The surface this minibinder covers is a patch of helices and an adjoining loop on an HTH arsR-type domain-containing protein, where lysines and arginines mingle with nonpolar side chains and a tyrosine. None of these binders has been made or tested; all structures and binding effects are predictions.

The target: MSTLKTARGHAKRQLGRPRMPEWRKVLRAIENGARGVKEIASLARVPGRNMGTHLSTLRKRGFIKGYKDEMRVTANGRRELREGHGRYKKSR

The 67-residue starting binder: MTLKELFELQYEEYKEFIENGAEKDDEELLEDMFEDHAEDGLGITDKKEIKKKAKEFVEYVKEKLSQ

Backbone model:
């Protein structure tokens, strides 16, 4: 039994943490300045063929707004990136 | 913006998805793409109207891709 149960209710245990979902990798790439399908796919290491689905997911969740070079991560998207930090295995 | 302008903008984005490996006939994605921008782009909040115009966008893309 872990005597330090402090993170049990807010994040998964360090052991067995899941890999970051692709939509979240896309969100992080956009926050880091990637724009356009090729740039986002390369930086996020996510297949370009799925990019439309991921961008739609992010828009539906309110994490991004705008088009093309004016696409930006919203305050909610930045909150997701901060609060999800450490929830997932590190991705190279 | 106008409906025509949004159709054209979304069609250009869809062409970019296709160039990067997306399916040419992904009607579900096309409807999602339109619906994602209906309020911000057109000011429409009526869900029945948004759904109807999303299907019009699908037909617009099919016609454009067949040219």
């Amino acid at each position: 039994m872990s005597t330090l149960k402090t993170a049990r209710g807010h994040a998964k245990r360090q052991l067995g943490r899941p890999r970051m979902p692709e939509w979240r990798k896309v969100l992080r790439a956009i926050e880091n300045g990637a724009r356009g399908v090729k740039e986002i796919a390369s930086l996020a290491r996510v297949p370009g063929r799925n990019m439309g689905t991921h961008l739609s997911t992010l828009r539906k969740r309110g994490f991004i707004k705008g088009y093309k070079d004016e696409m930006r991560v919203t305050a909610n998207g930045r909150r997701e990136l901060r609060e999800g930090h450490g929830r997932y295995k590190k991705s190279r | 913006m106008t409906l025509k302008e949004l159709f054209e903008l979304q069609y250009e984005e869809y062409k970019e998805f296709i160039e990067n490996g997306a399916e040419k006939d992904d009607e579900e994605l096309l409807e999602d793409m339109f619906e994602d921008h209906a309020e911000d782009g057109l000011g429409i909040t009526d869900k029945k109207e948004i759904k109807k115009k999303a299907k019009e966008f699908v037909e617009y893309v099919k016609e454009k891709l067949s040219q």

On the binder's first helix, F17 lies against target V37, G52 and L55, E13 forms a salt bridge with target R59, and L9 touches target Y67. On its second, D32 and D36 pair with target K60, and H37 hydrogen-bonds to target Y67. Mutations are always in the binder, and each mutant is compared with the parent sequence, the best design so far.

Carrying E13->Q + D36->Y, the binder is predicted to be far weaker than the parent sequence. Two acids that paired with target R59 and K60 are gone, and no reliable pose emerges. Lost charge or tyrosine's bulk could be responsible.

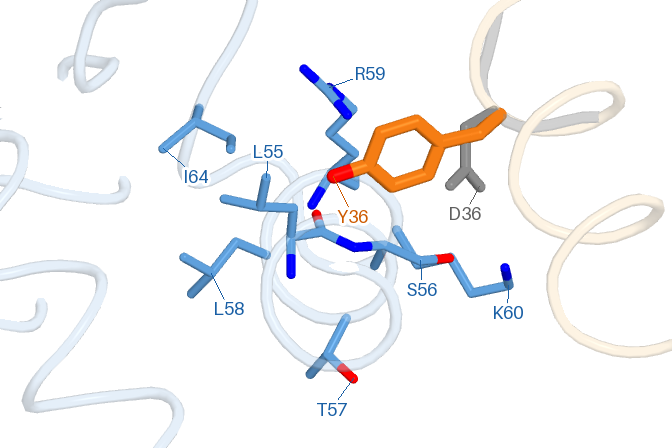
D36->Y overlaid on the parent's pose near target S56, R59 and K60, with the old side chain gray, the new orange and target residues blue. In every panel, a dashed line is a polar contact in that particular model; the discussion ignores those that don't recur across predictions.

The N20->P + A22->D mutant's predicted affinity sinks far below the parent's, with no settled placement. Binder N20 made a backbone hydrogen bond with target R49, which binder A22 grazed. Proline may distort that backbone, though the mutations aren't separated.

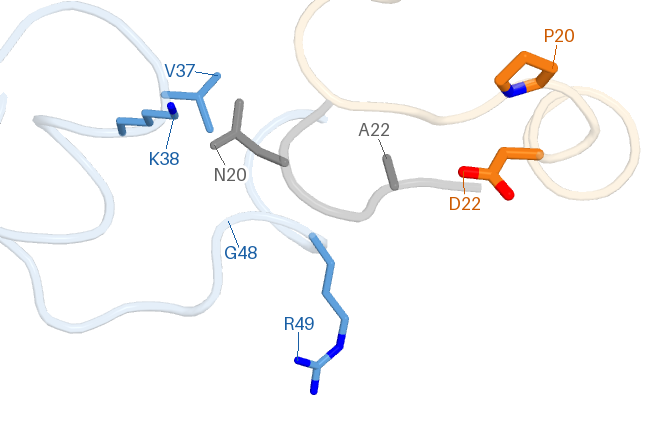
N20->P + A22->D overlaid on the parent's pose near target V37, G48 and R49.

What is modeled next is F17->N + H37->D, and it appears to impair binding severely. The rings that rested on target V37, G52, L55 and Y67 become small polar groups, which probably cannot cover those surfaces, and the pose becomes uncertain.

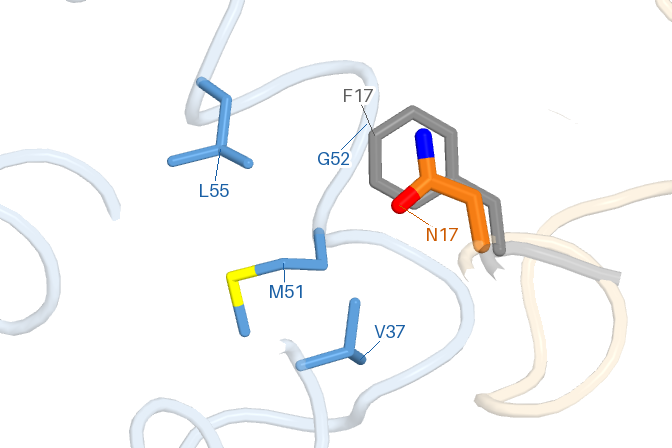
F17->N overlaid on the parent's pose near target V37, G52 and L55.

I'd call L9->I + D36->A a predicted winner for binding. Isoleucine keeps the contact with target Y67. Alanine surrenders a hydrogen bond to target S56 and the bridge to target K60, yet still rests against both and target R59. Perhaps those bonds never repaid the cost of stripping water from aspartate. Both mutations enter the parent sequence.

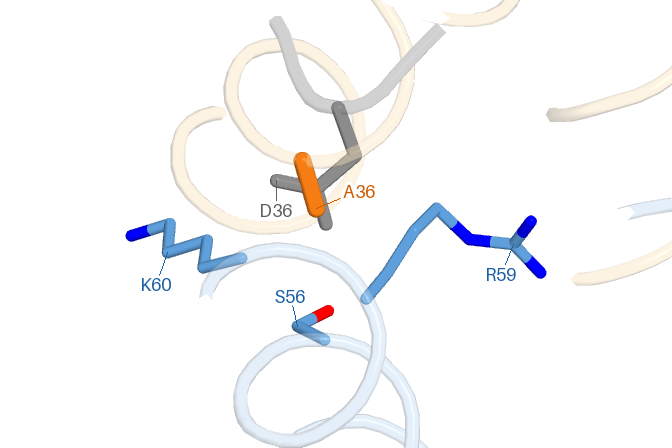
D36->A beside target S56, R59 and K60.

Note on K4->E: predicted binding stays put. Neither side chain makes lasting contact with the target, and the parent keeps its lysine.

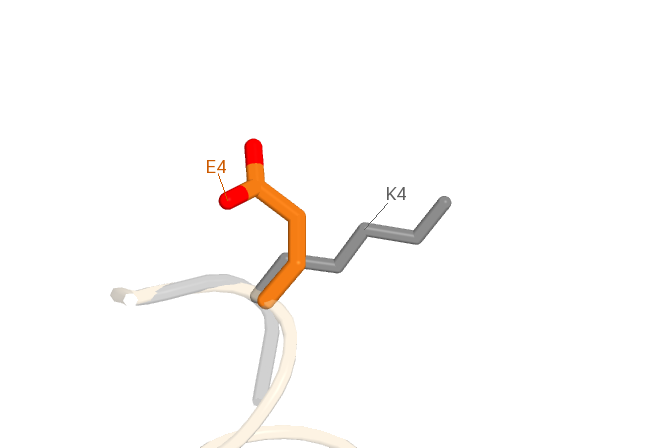
K4->E, with no target residue close enough to draw.

Carrying A36->V, the binder is expected to be stronger than its parent. Alanine touched target S56, R59 and K60; valine touches the latter two, and may fit their hydrocarbon stems better. Elsewhere, binder Q10 gains a hydrogen bond to target Y67, while binder H37 loses one to target R59. Valine is carried forward.

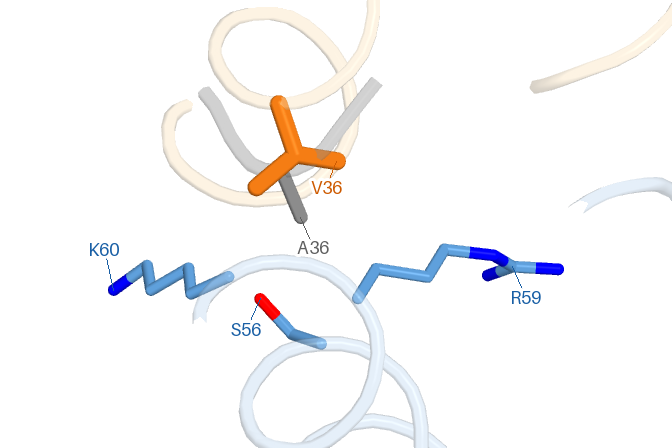
A36->V beside target S56, R59 and K60.

The N20->L + D40->E mutant's computed affinity falls far below the parent's. Leucine keeps asparagine's contacts and adds target K38. Glutamate trades a salt bridge with target K65 for packing against target K65 and Y67 and a hydrogen bond to target G66's backbone. Binder Q10 and E16 lose hydrogen bonds, so the pair may unsettle the wider interface.

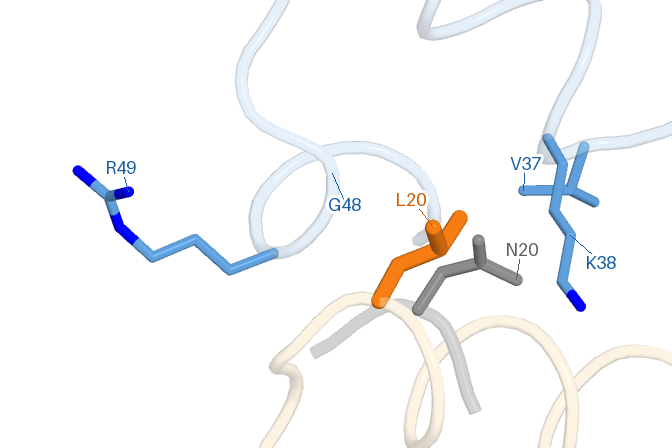
N20->L beside target V37, K38, G48 and R49.

Modeled here is F7->K + N20->L, and it appears to enhance binding. Position 7 makes no steady target contact either way. Leucine again adds target K38 and keeps the backbone bond to target R49, while binder F17 gains target M51. That packing may outweigh the polar contacts lost by binder E16 and D32. Both mutations are kept. D40->E now looks the likelier culprit in the previous mutant, although position 7 differs too.

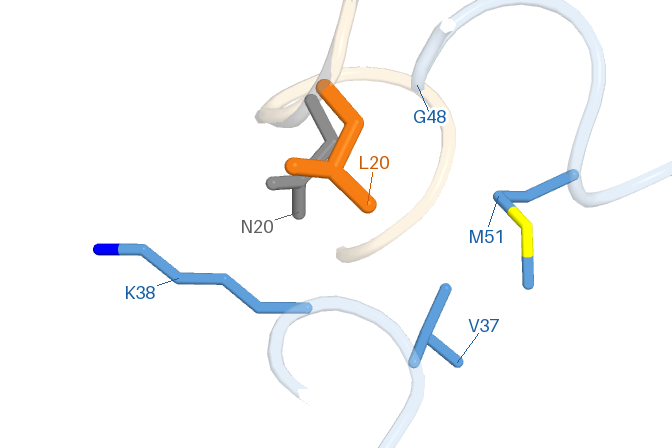
N20->L beside target V37, K38, G48 and M51.

I'd call G21->F a heavy loser for predicted binding. This loop glycine only brushed target R49, yet phenylalanine leaves no dependable pose. The turn may need glycine's flexibility or small size.

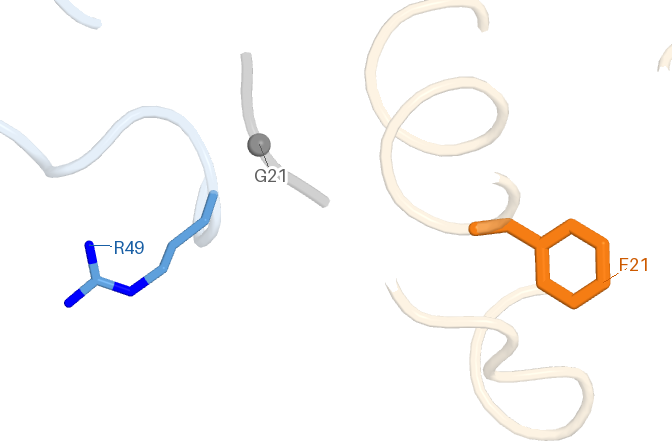
G21->F overlaid on the parent's pose near target R49.

Note on F17->W + G21->D: predicted binding goes sharply down, with no convincing placement. Tryptophan may be too large for phenylalanine's seat on target V37, M51, G52 and L55, but losing the glycine could be enough.

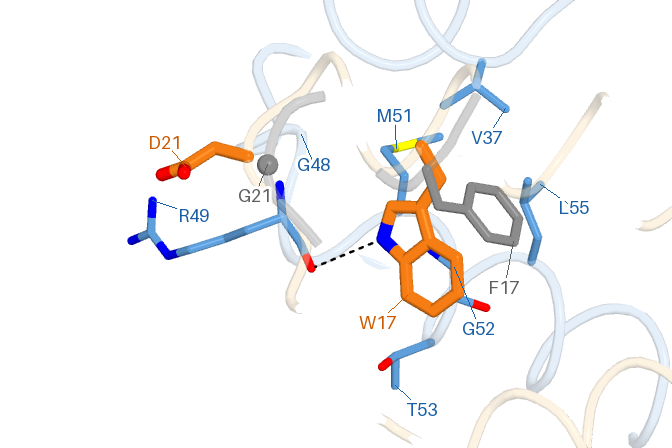
F17->W + G21->D near target V37, R49, M51 and L55.

Carrying F17->Y alone, the binder is predicted to be much weaker than its parent. The ring still meets target V37, G52 and L55 but loses M51, and binder Q10 stops packing against target Y67. I infer that the added hydroxyl fits poorly in this nonpolar spot.

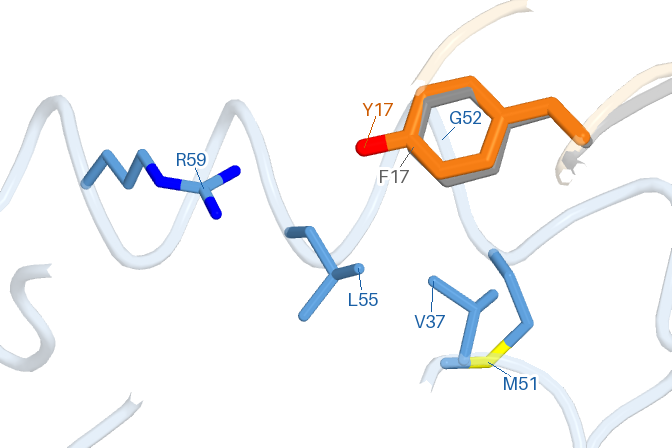
F17->Y beside target V37, M51, G52 and L55.

The D32->N mutant's expected affinity stays level with the parent's. By now the aspartate only skims target S56 and K60, and asparagine skims just the serine, so there is probably little to lose. The parent stands.

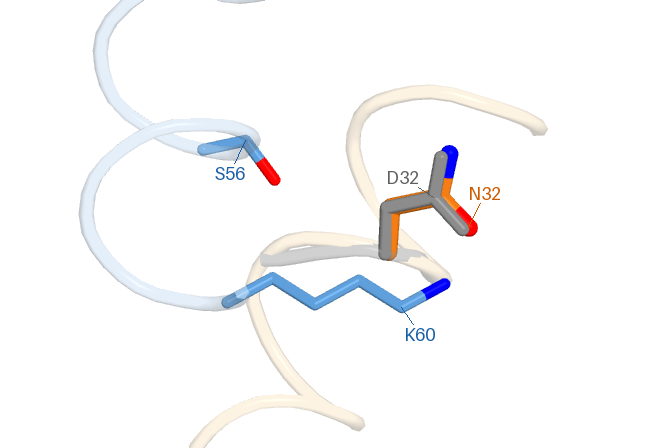
D32->N beside target S56 and K60.

What is modeled now is G21->E + L29->Y, and it appears to damage binding badly, leaving the pose unresolved. Binder L29 sat against target G52, where tyrosine may be crowded, and the loop glycine near target R49 is again replaced. Either could matter.

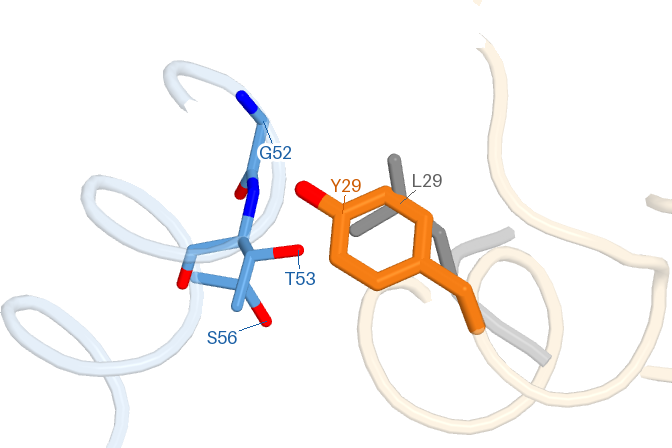
L29->Y overlaid on the parent's pose near target G52, T53 and S56.

I'd call E12->Q neutral for predicted binding. Both side chains merely graze target K68, suggesting this charge contributes little, and the mutation is not kept.

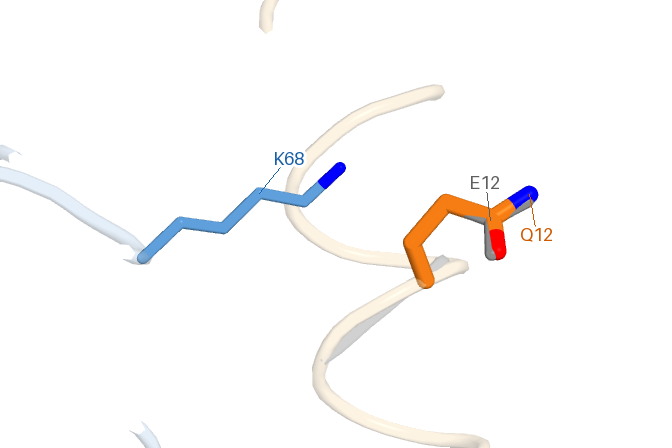
E12->Q beside target K68.

Note on V36->A + E63->K: computed binding goes down. Position 63 has no stable target contact before or after, and alanine still touches target R59 and K60. Binder D32 and D40 regain salt bridges, apparently without making up for the smaller side chain, which agrees with valine's earlier advantage.

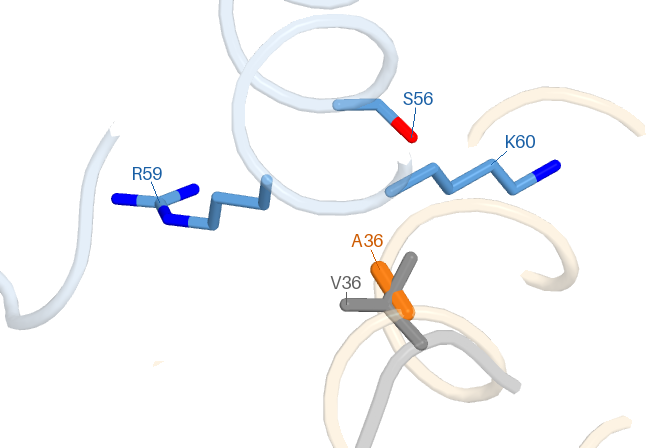
V36->A beside target S56, R59 and K60.

Carrying E16->D + A22->D, the binder is expected to be far weaker than its parent. Position 16 still rests on target V37, position 22 brushes target G52 as well as R49, and binder D32 regains its bridge to target K60. These contacts don't explain the drop.

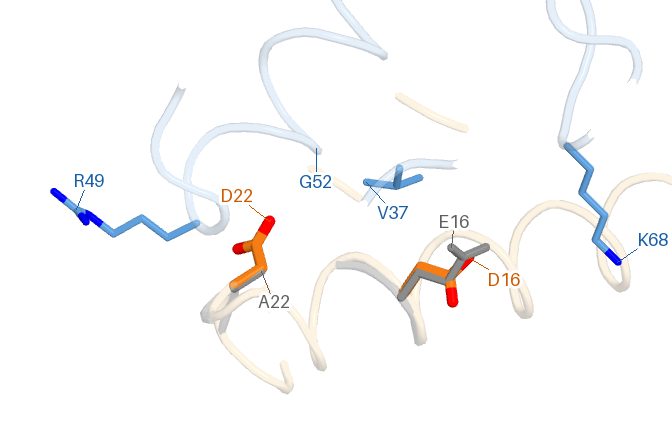
E16->D + A22->D near target V37, R49, G52 and K68.

The E16->Q + A22->K mutant's predicted affinity drops far below the parent's, and no trustworthy pose remains. Removing an acid beside target V37 and adding lysine near target R49 may invite repulsion from this basic surface. Yet mutants with aspartate at 22 also fared badly, so size may matter too.

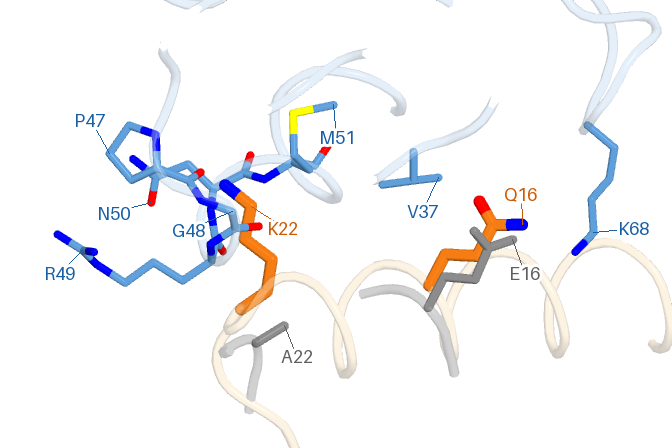
E16->Q + A22->K overlaid on the parent's pose near target V37, R49 and K68.

Modeled in this case is F17->Y + H37->S, and it appears to weaken binding greatly. Tyrosine again loses target M51, and serine hardly reaches target Y67, which histidine both hydrogen-bonded to and leaned on. Tyrosine alone was already very costly, so serine's share is unclear.

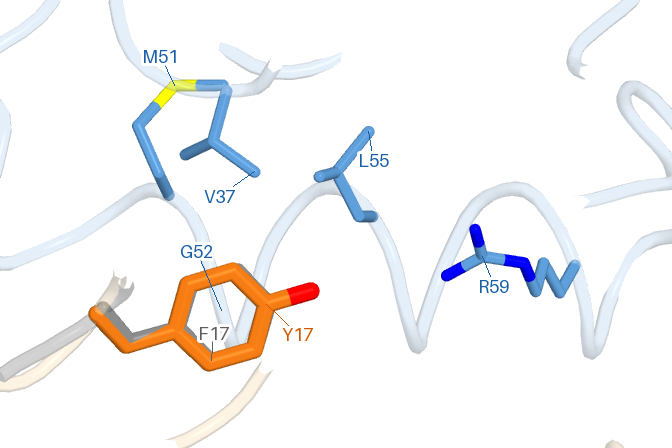
F17->Y beside target V37, M51, G52 and L55.

The best design overall carries F7->K + L9->I + N20->L + D36->V, and is predicted to bind far better than the starting binder.

Its sequence: MTLKELKEIQYEEYKEFIELGAEKDDEELLEDMFEVHAEDGLGITDKKEIKKKAKEFVEYVKEKLSQ

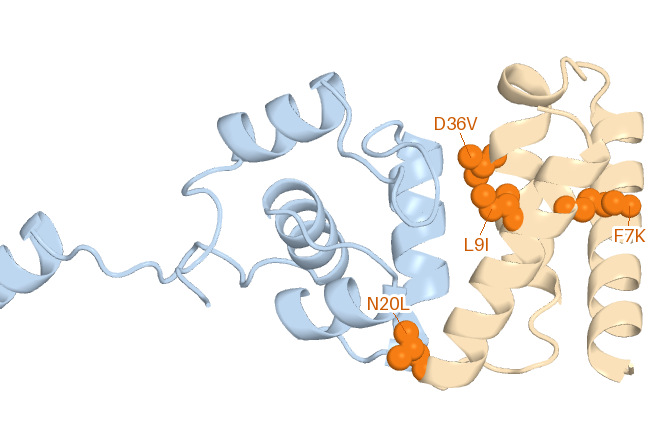
The final complex, with the target pale blue, the binder pale orange and side chains that differ from the start as orange spheres.

So what does this target want? The predictions favor close nonpolar packing, despite its many positive charges. That means phenylalanine at binder position 17 against target V37, M51, G52 and L55, and valine at 36 against target R59 and K60. Leucine at 20 and isoleucine at 9 belong to the favored design too, though neither was tried alone. Around them, binder E13 pairs with target R59, and binder Q10 and H37 hydrogen-bond to target Y67.

The predictions also favor keeping the binder's G21 and, less certainly because they changed only in pairs, its E13, E16, A22, L29 and H37. The charge changes at binder positions 4, 12 and 32 make little difference. Avoid a larger or more polar side chain at 17 and bulk in the loop after the first helix, and be wary of proline at 20 and glutamate at 40.